A minibinder against a Notoacmeibacter metal-binding protein

The starting design is a 69-residue minibinder that sets a helix and a four-stranded sheet against a metal-binding protein from Notoacmeibacter. All structures and binding outcomes here come from computation, not experiment.

Target sequence: MSNDPSINADREGTLLLCRLCWEESGAVVDRWKKRAAKSGIQVQMVDCMAACDHGPSGALAAPGAWTYLLGHLKEADGDALFWGATALARSKDGLLPWDYRPARYRKIIRGRIPPIAAGQ

Starting binder: GKSREERAAEAAEELLKKIKEGKIIKSAIGELDDMIAAVFEDEDGDIYYLTVDKKDKNKVLHFFKVSKQ

This is the structural model for those sequences.
């Protein structure tokens, strides 16, 4: 199958993780970073406030997409998170698709933030 | 290391300074379930995310900065 640039890696998903929430979970973070490198997903640590009351906290982000704020994350959520980062990045409307969405998202989505500079 | 509250205060001071200096180039406010969300992008490409409770806008629920790696 051809490598069409318009389908391209410019739409890579990012899994954002709260640095403090995951500070003592370095092995999990390392595993997810290695998985991300094989999957075309970025893992980025961020500083955050208030989200740790519903921790461990993270987020899904992608260019031109809504950013989904996540809480109550567990090590076992890796498959759901990587599905979500990929699906968000590939979505046409910038929303996390309902089709095939792991049920786990009902418990971990805390909210969503609209895309900045959408459509440009 | 720094506590979550200290990190948040530093980021808030940084954001306010950039707003006053005219260094925020894009912003958006959007729909959330029970939250009001705002996002700000500065001229360096750093993005600040802020959410507050719809019923109590003094109650910050999320605040974080995403910097380029």
């Amino acid at each position: 199958m051809s490598n069409d640039p318009s389908i391209n890696a410019d739409r890579e998903g990012t899994l954002l993780l709260c640095r403090l929430c995951w500070e003592e979970s370095g092995a999990v973070v390392d595993r997810w970073k290695k998985r991300a490198a094989k999957s075309g997903i970025q893992v980025q640590m961020v500083d955050c406030m208030a989200a740790c009351d519903h921790g461990p906290s993270g987020a899904l982000a992608a260019p031109g997409a809504w950013t989904y704020l996540l809480g109550h994350l567990k090590e076992a959520d890796g498959d759901a998170l990587f599905w979500g980062a990929t699906a968000l990045a590939r979505s046409k409307d910038g929303l996390l698709p309902w089709d095939y969405r792991p049920a786990r998202y009902r418990k971990i989505i805390r909210g969503r933030i609209p895309p900045i500079a959408a459509g440009q | 290391g720094k506590s979550r509250e200290e990190r948040a205060a530093e980021a808030a001071e940084e954001l306010l300074k950039k707003i006053k200096e005219g260094k925020i180039i894009k912003s958006a406010i959007g729909e959330l379930d029970d939250m009001i969300a705002a996002v700000f992008e500065d001229e360096d490409g750093d993005i600040y995310y802020l959410t507050v409770d719809k019923k109590d806008k003094n109650k910050v629920l999320h605040f974080f900065k995403v910097s380029k790696q």

The binder's helix lies against target Leu20, Met49 and Ala50. Its first three strands meet the target's 111–117 stretch, and its fourth runs past target Leu16, Val46, Met49 and Leu69. Each design is compared with the best so far, called the parent sequence.

The F63Y replacement is predicted to leave affinity about the same. On the fourth strand, binder Phe63 packs against target Met49 and shares a backbone hydrogen bond with it. Tyrosine keeps the packing without that bond, and is not carried forward.

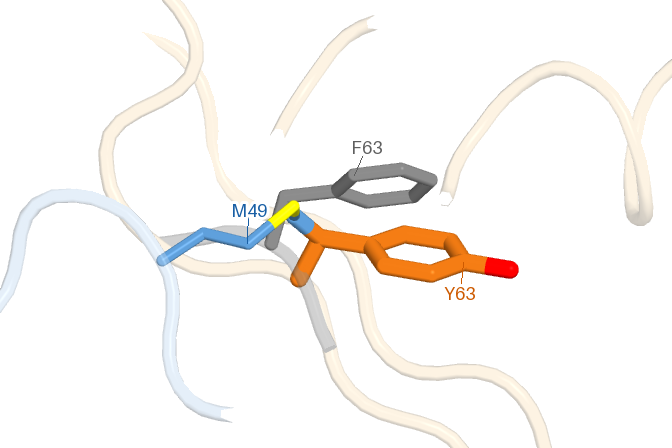
F63Y beside target Met49, with the old side chain gray, the new one orange and target residues blue. In every panel, a dashed line is a polar contact in that particular model; a bond that most other predictions lack is treated as absent in the text.

Next, R4Q with M35R is a computed step down. In the parent sequence, helix residue Arg4 rests on target Leu20, Met49 and Ala50, while second-strand Met35 grazes target Arg110 and Gly111. This design cannot be placed reliably, so neither replacement can be singled out.

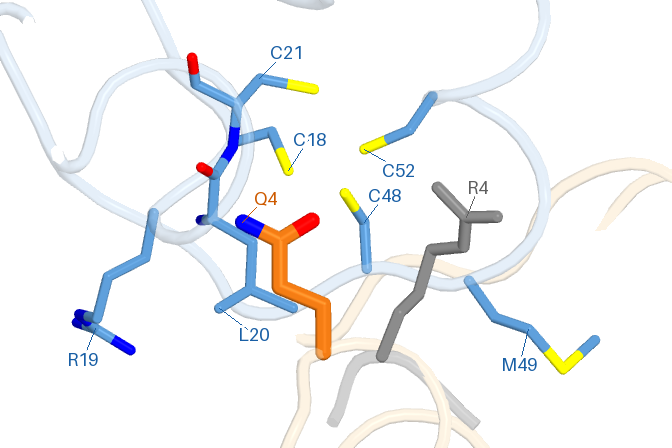
R4Q overlaid on the earlier pose, near target Arg19, Leu20, Met49 and Cys52.

In the model, G30D looks like an upgrade. First-strand Gly30 hardly reaches target Pro114, whereas aspartate has a side chain to lay against the ring, a plausible source of the gain. Binder Met35 also settles onto target Gly111, although binder Arg4 leaves target Met49 and Ala50. Asp30 joins the parent sequence.

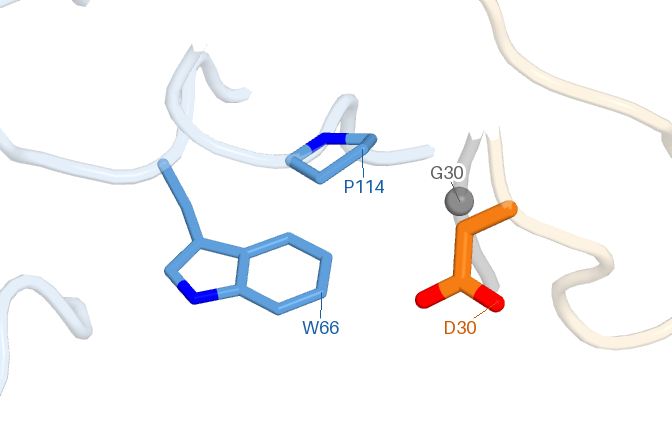
G30D with target Trp66 and Pro114.

Within the helix, R4P increases predicted affinity. Binder Arg4, by now resting on target Cys52, gives way to a proline against target Asp47. Proline is often tolerated in a helix's first turn, though this exchange of contacts does not clearly explain the gain. Pro4 is kept.

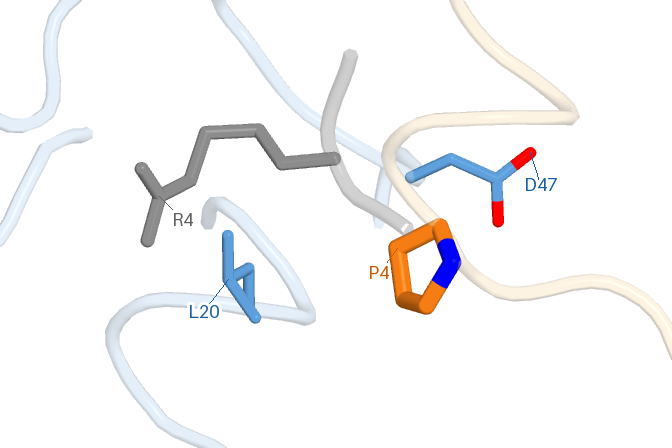
R4P near target Leu20 and Asp47, with the old binder overlaid on the new pose.

D30H appears to impair modelled binding. Histidine keeps the contact with target Pro114 and adds Ile113, but binder Leu32 and Thr51 lose target Trp66 and Ile113, respectively, and the Phe63 backbone bond disappears. The larger ring may nudge the sheet out of place. Asp30 stays.

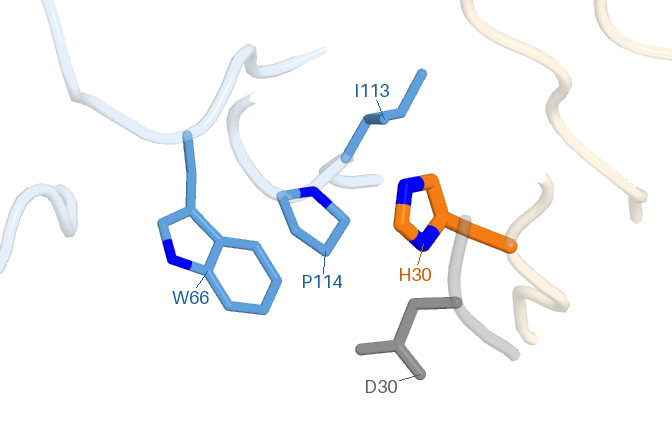
D30H with target Trp66, Ile113 and Pro114.

The M35E replacement sharply reduces predicted affinity. Binder Met35 packs against target Gly111, but glutamate only brushes Arg110 and forms no salt bridge. Target Met49 also trades binder Phe64 for Ala8 and Phe63. A charged group is probably a poor cover for the exposed backbone at a glycine, and methionine stays.

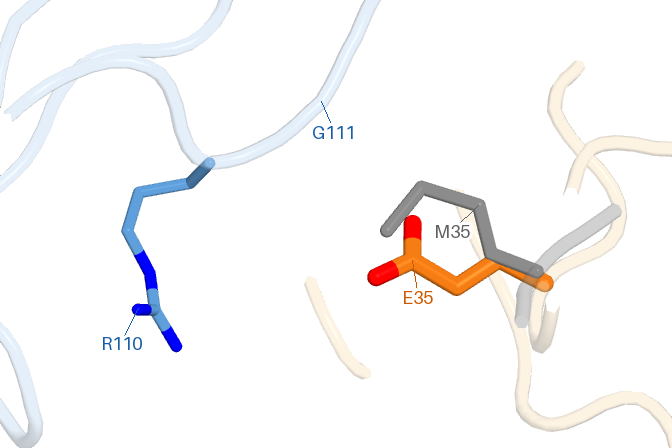
M35E with target Arg110 and Gly111.

A8N is a computed improvement on the parent sequence. On the helix, Ala8 scarcely meets target Cys48; asparagine packs against it, and binder Pro4 gains target Leu20. A slightly longer, polar side chain seems to fill the gap while letting the helix sit close. Asn8 is carried forward.

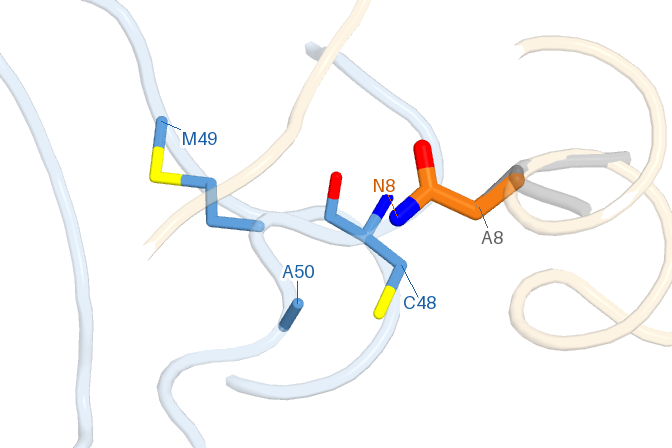
A8N with target Cys48, Met49 and Ala50.

Modelled next, V39T looks like a downgrade. Second-strand Val39 touches target Ile113 and Ile116. Threonine gains a hydrogen bond to the target's Pro114 backbone but gives up Ile113, and binder Tyr49 loses its hydrogen bond to target Thr67. The new bond apparently cannot repay those losses, so valine stays.

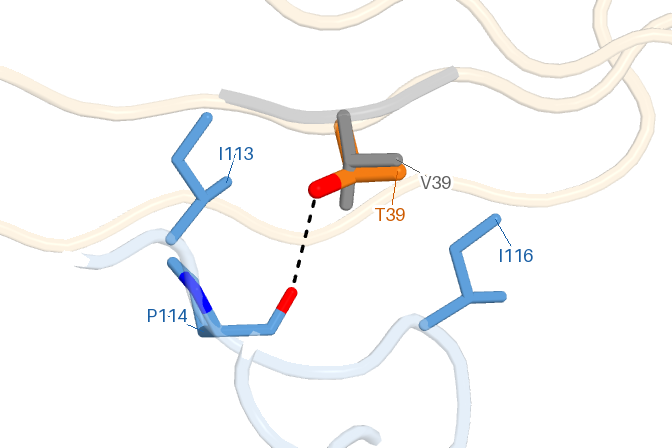
V39T with target Ile113, Pro114 and Ile116.

Back on the helix, N8F greatly decreases predicted affinity. Phenylalanine lies on target Met49 instead of Cys48. Binder Phe63 and Val66 gain packing, but Pro4 loses target Asp47, Glu5 loses target Leu20, and Arg7 moves away from target Arg19. The ring seems to displace the helix, and is discarded.

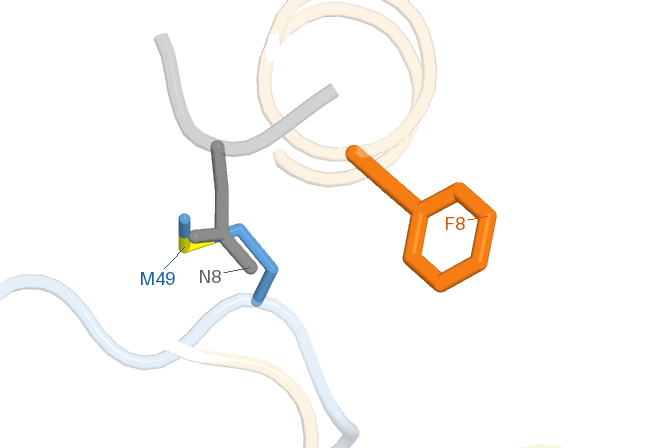
N8F beside target Met49, with the old binder overlaid on the new pose.

V66Y appears to weaken binding in the model. Fourth-strand Val66 rests on target Leu16, and tyrosine keeps that contact while adding Gln44. The contacts do not explain the decline, though valine does suit a strand well. It is retained.

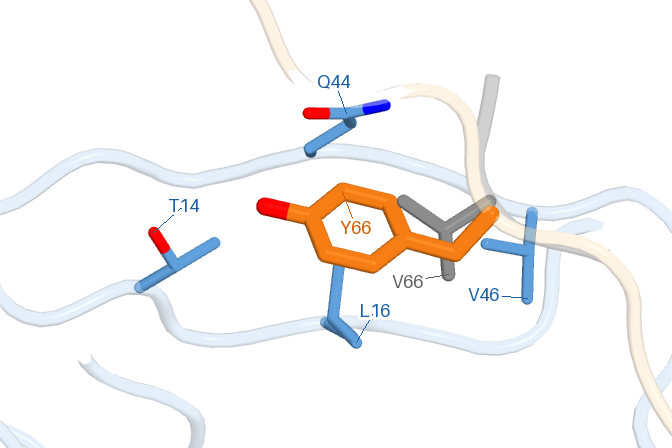
V66Y with target Leu16, Gln44 and Val46.

Together, Y49F and H62E lower predicted affinity substantially. Third-strand Tyr49 packs against target Thr67 and Ile113 and hydrogen-bonds to Thr67, while fourth-strand His62 lies on target Ala51 and Leu69. The pair removes a hydroxyl and puts a charge beside nonpolar residues. Either could hurt, but no dependable pose emerges to show how.

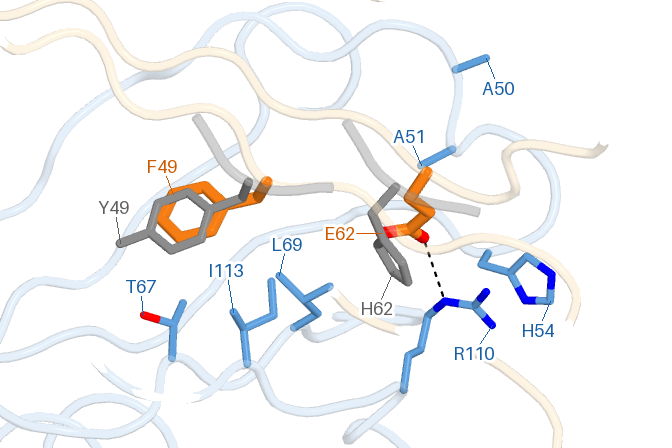
H62E and Y49F with target Ala51, Thr67, Leu69 and Ile113.

Y49F with V66E is a large computed regression from the parent sequence. Binder Phe49 keeps tyrosine's packing but cannot hydrogen-bond to target Thr67. Glu66 brings a charge to the contact with target Leu16, and neighboring binder Ser67 loses its backbone-mediated bond to target Gln44. The two effects cannot be separated, and neither pair is kept.

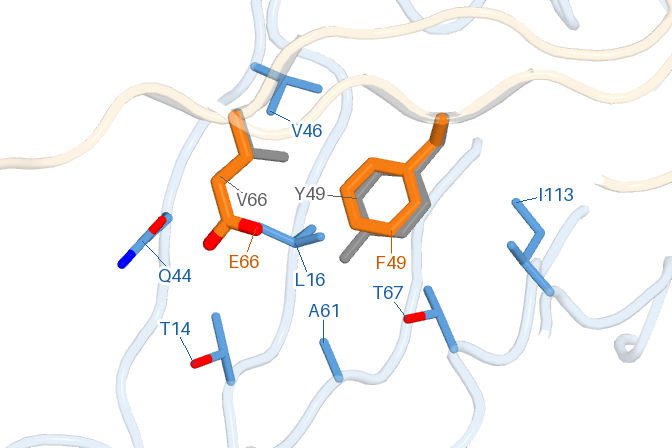
Y49F and V66E with target Leu16, Gln44, Thr67 and Ile113.

By prediction, F63I looks like a major downgrade. Isoleucine only skims target Cys48 and Met49, and the backbone bond to Met49 goes, as do the helix's contacts from Pro4 to target Asp47 and Glu5 to target Leu20. Tyrosine lost that bond without penalty, so the aromatic shape may matter more, perhaps by supporting the helix. Phe63 stays.

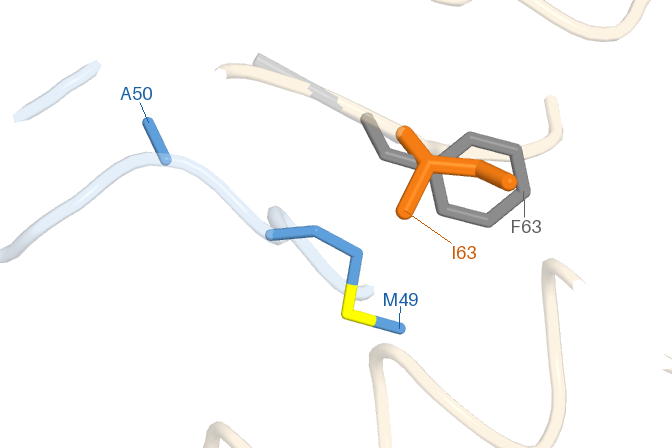
F63I with target Met49 and Ala50.

In the helix, N8L strongly decreases expected affinity. Leucine keeps target Cys48 and adds Ala50, yet binder Glu5 again loses target Leu20 and binder Arg7 drifts from target Arg19. As with phenylalanine, hydrophobic bulk here seems to shift the helix. Asn8 remains.

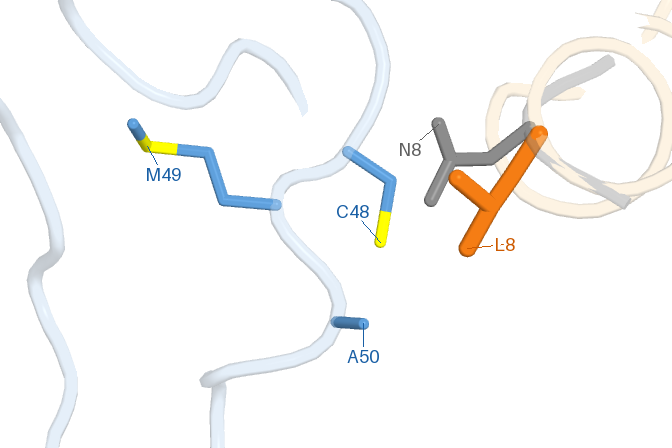
N8L with target Cys48, Met49 and Ala50.

P4Y with D46N appears to improve predicted binding. Binder Tyr4 keeps proline's contacts with target Leu20 and Asp47 and extends to Arg19, while binder Leu32 loses target Trp66. Third-strand position 46 has no lasting target contact before or after. The broad ring is a plausible contributor, but the lost negative charge could matter too. Both are carried forward.

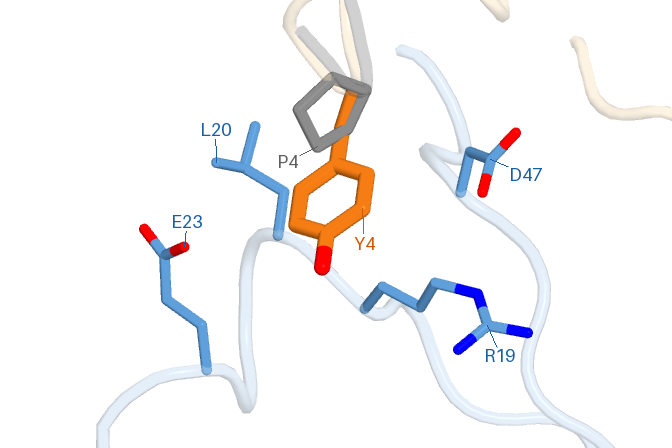
P4Y with target Arg19, Leu20, Glu23 and Asp47.

The E5M replacement is about neutral for predicted affinity. Methionine packs against target Leu20 just as glutamate does, suggesting that either side chain's carbon stem serves at this helix position. Glu5 stays.

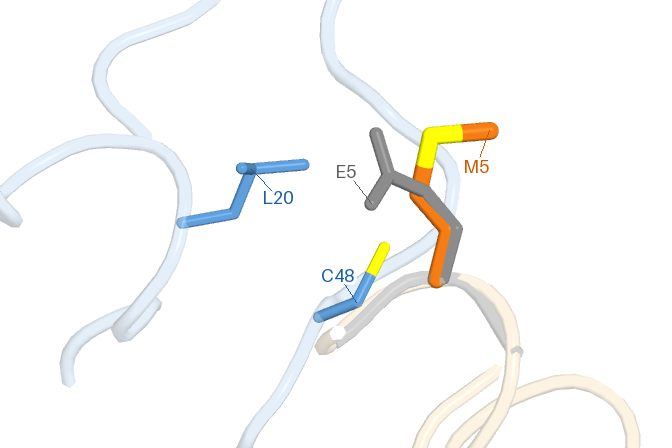
E5M with target Leu20 and Cys48.

The best design overall carries R4Y, A8N, G30D and D46N. It has a confidently modelled interface and is predicted to bind far better than the start.

Final binder: GKSYEERNAEAAEELLKKIKEGKIIKSAIDELDDMIAAVFEDEDGNIYYLTVDKKDKNKVLHFFKVSKQ

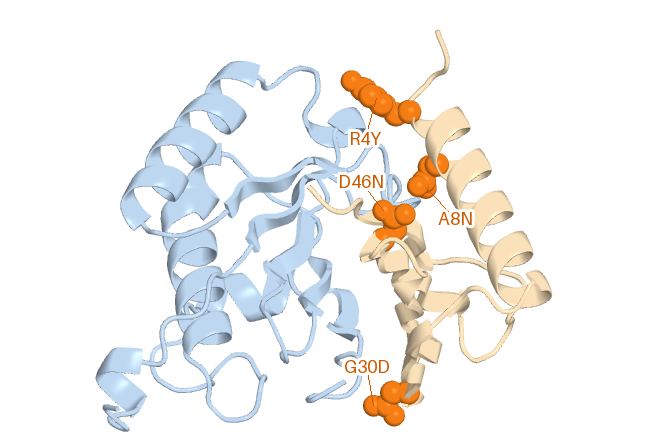
The final complex, with the target pale blue, the binder pale orange and side chains that differ from the start as orange spheres.

For this target, the predictions favor a closely seated helix and a sheet with mostly nonpolar contacts. On the helix, they favor compact, polar Asn8 against target Cys48 and, tested only alongside Asn46, Tyr4 across target Arg19, Leu20 and Asp47. Binder Arg7 pairs with target Asp47, and position 5 accepts glutamate or methionine.

On the sheet, they favor Asp30 against target Pro114, uncharged Met35 over Gly111, nonpolar Val39 against Ile113 and Ile116, an aromatic residue at 63 beside Met49, and Val66 on Leu16. Binder Tyr49 and His62 are sensible to keep, although neither was changed alone. The replacements to avoid are large hydrophobic residues at 8, histidine at 30, glutamate at 35, threonine at 39, isoleucine at 63 and tyrosine at 66. In these models, an added contact often fails to pay when others around it are lost.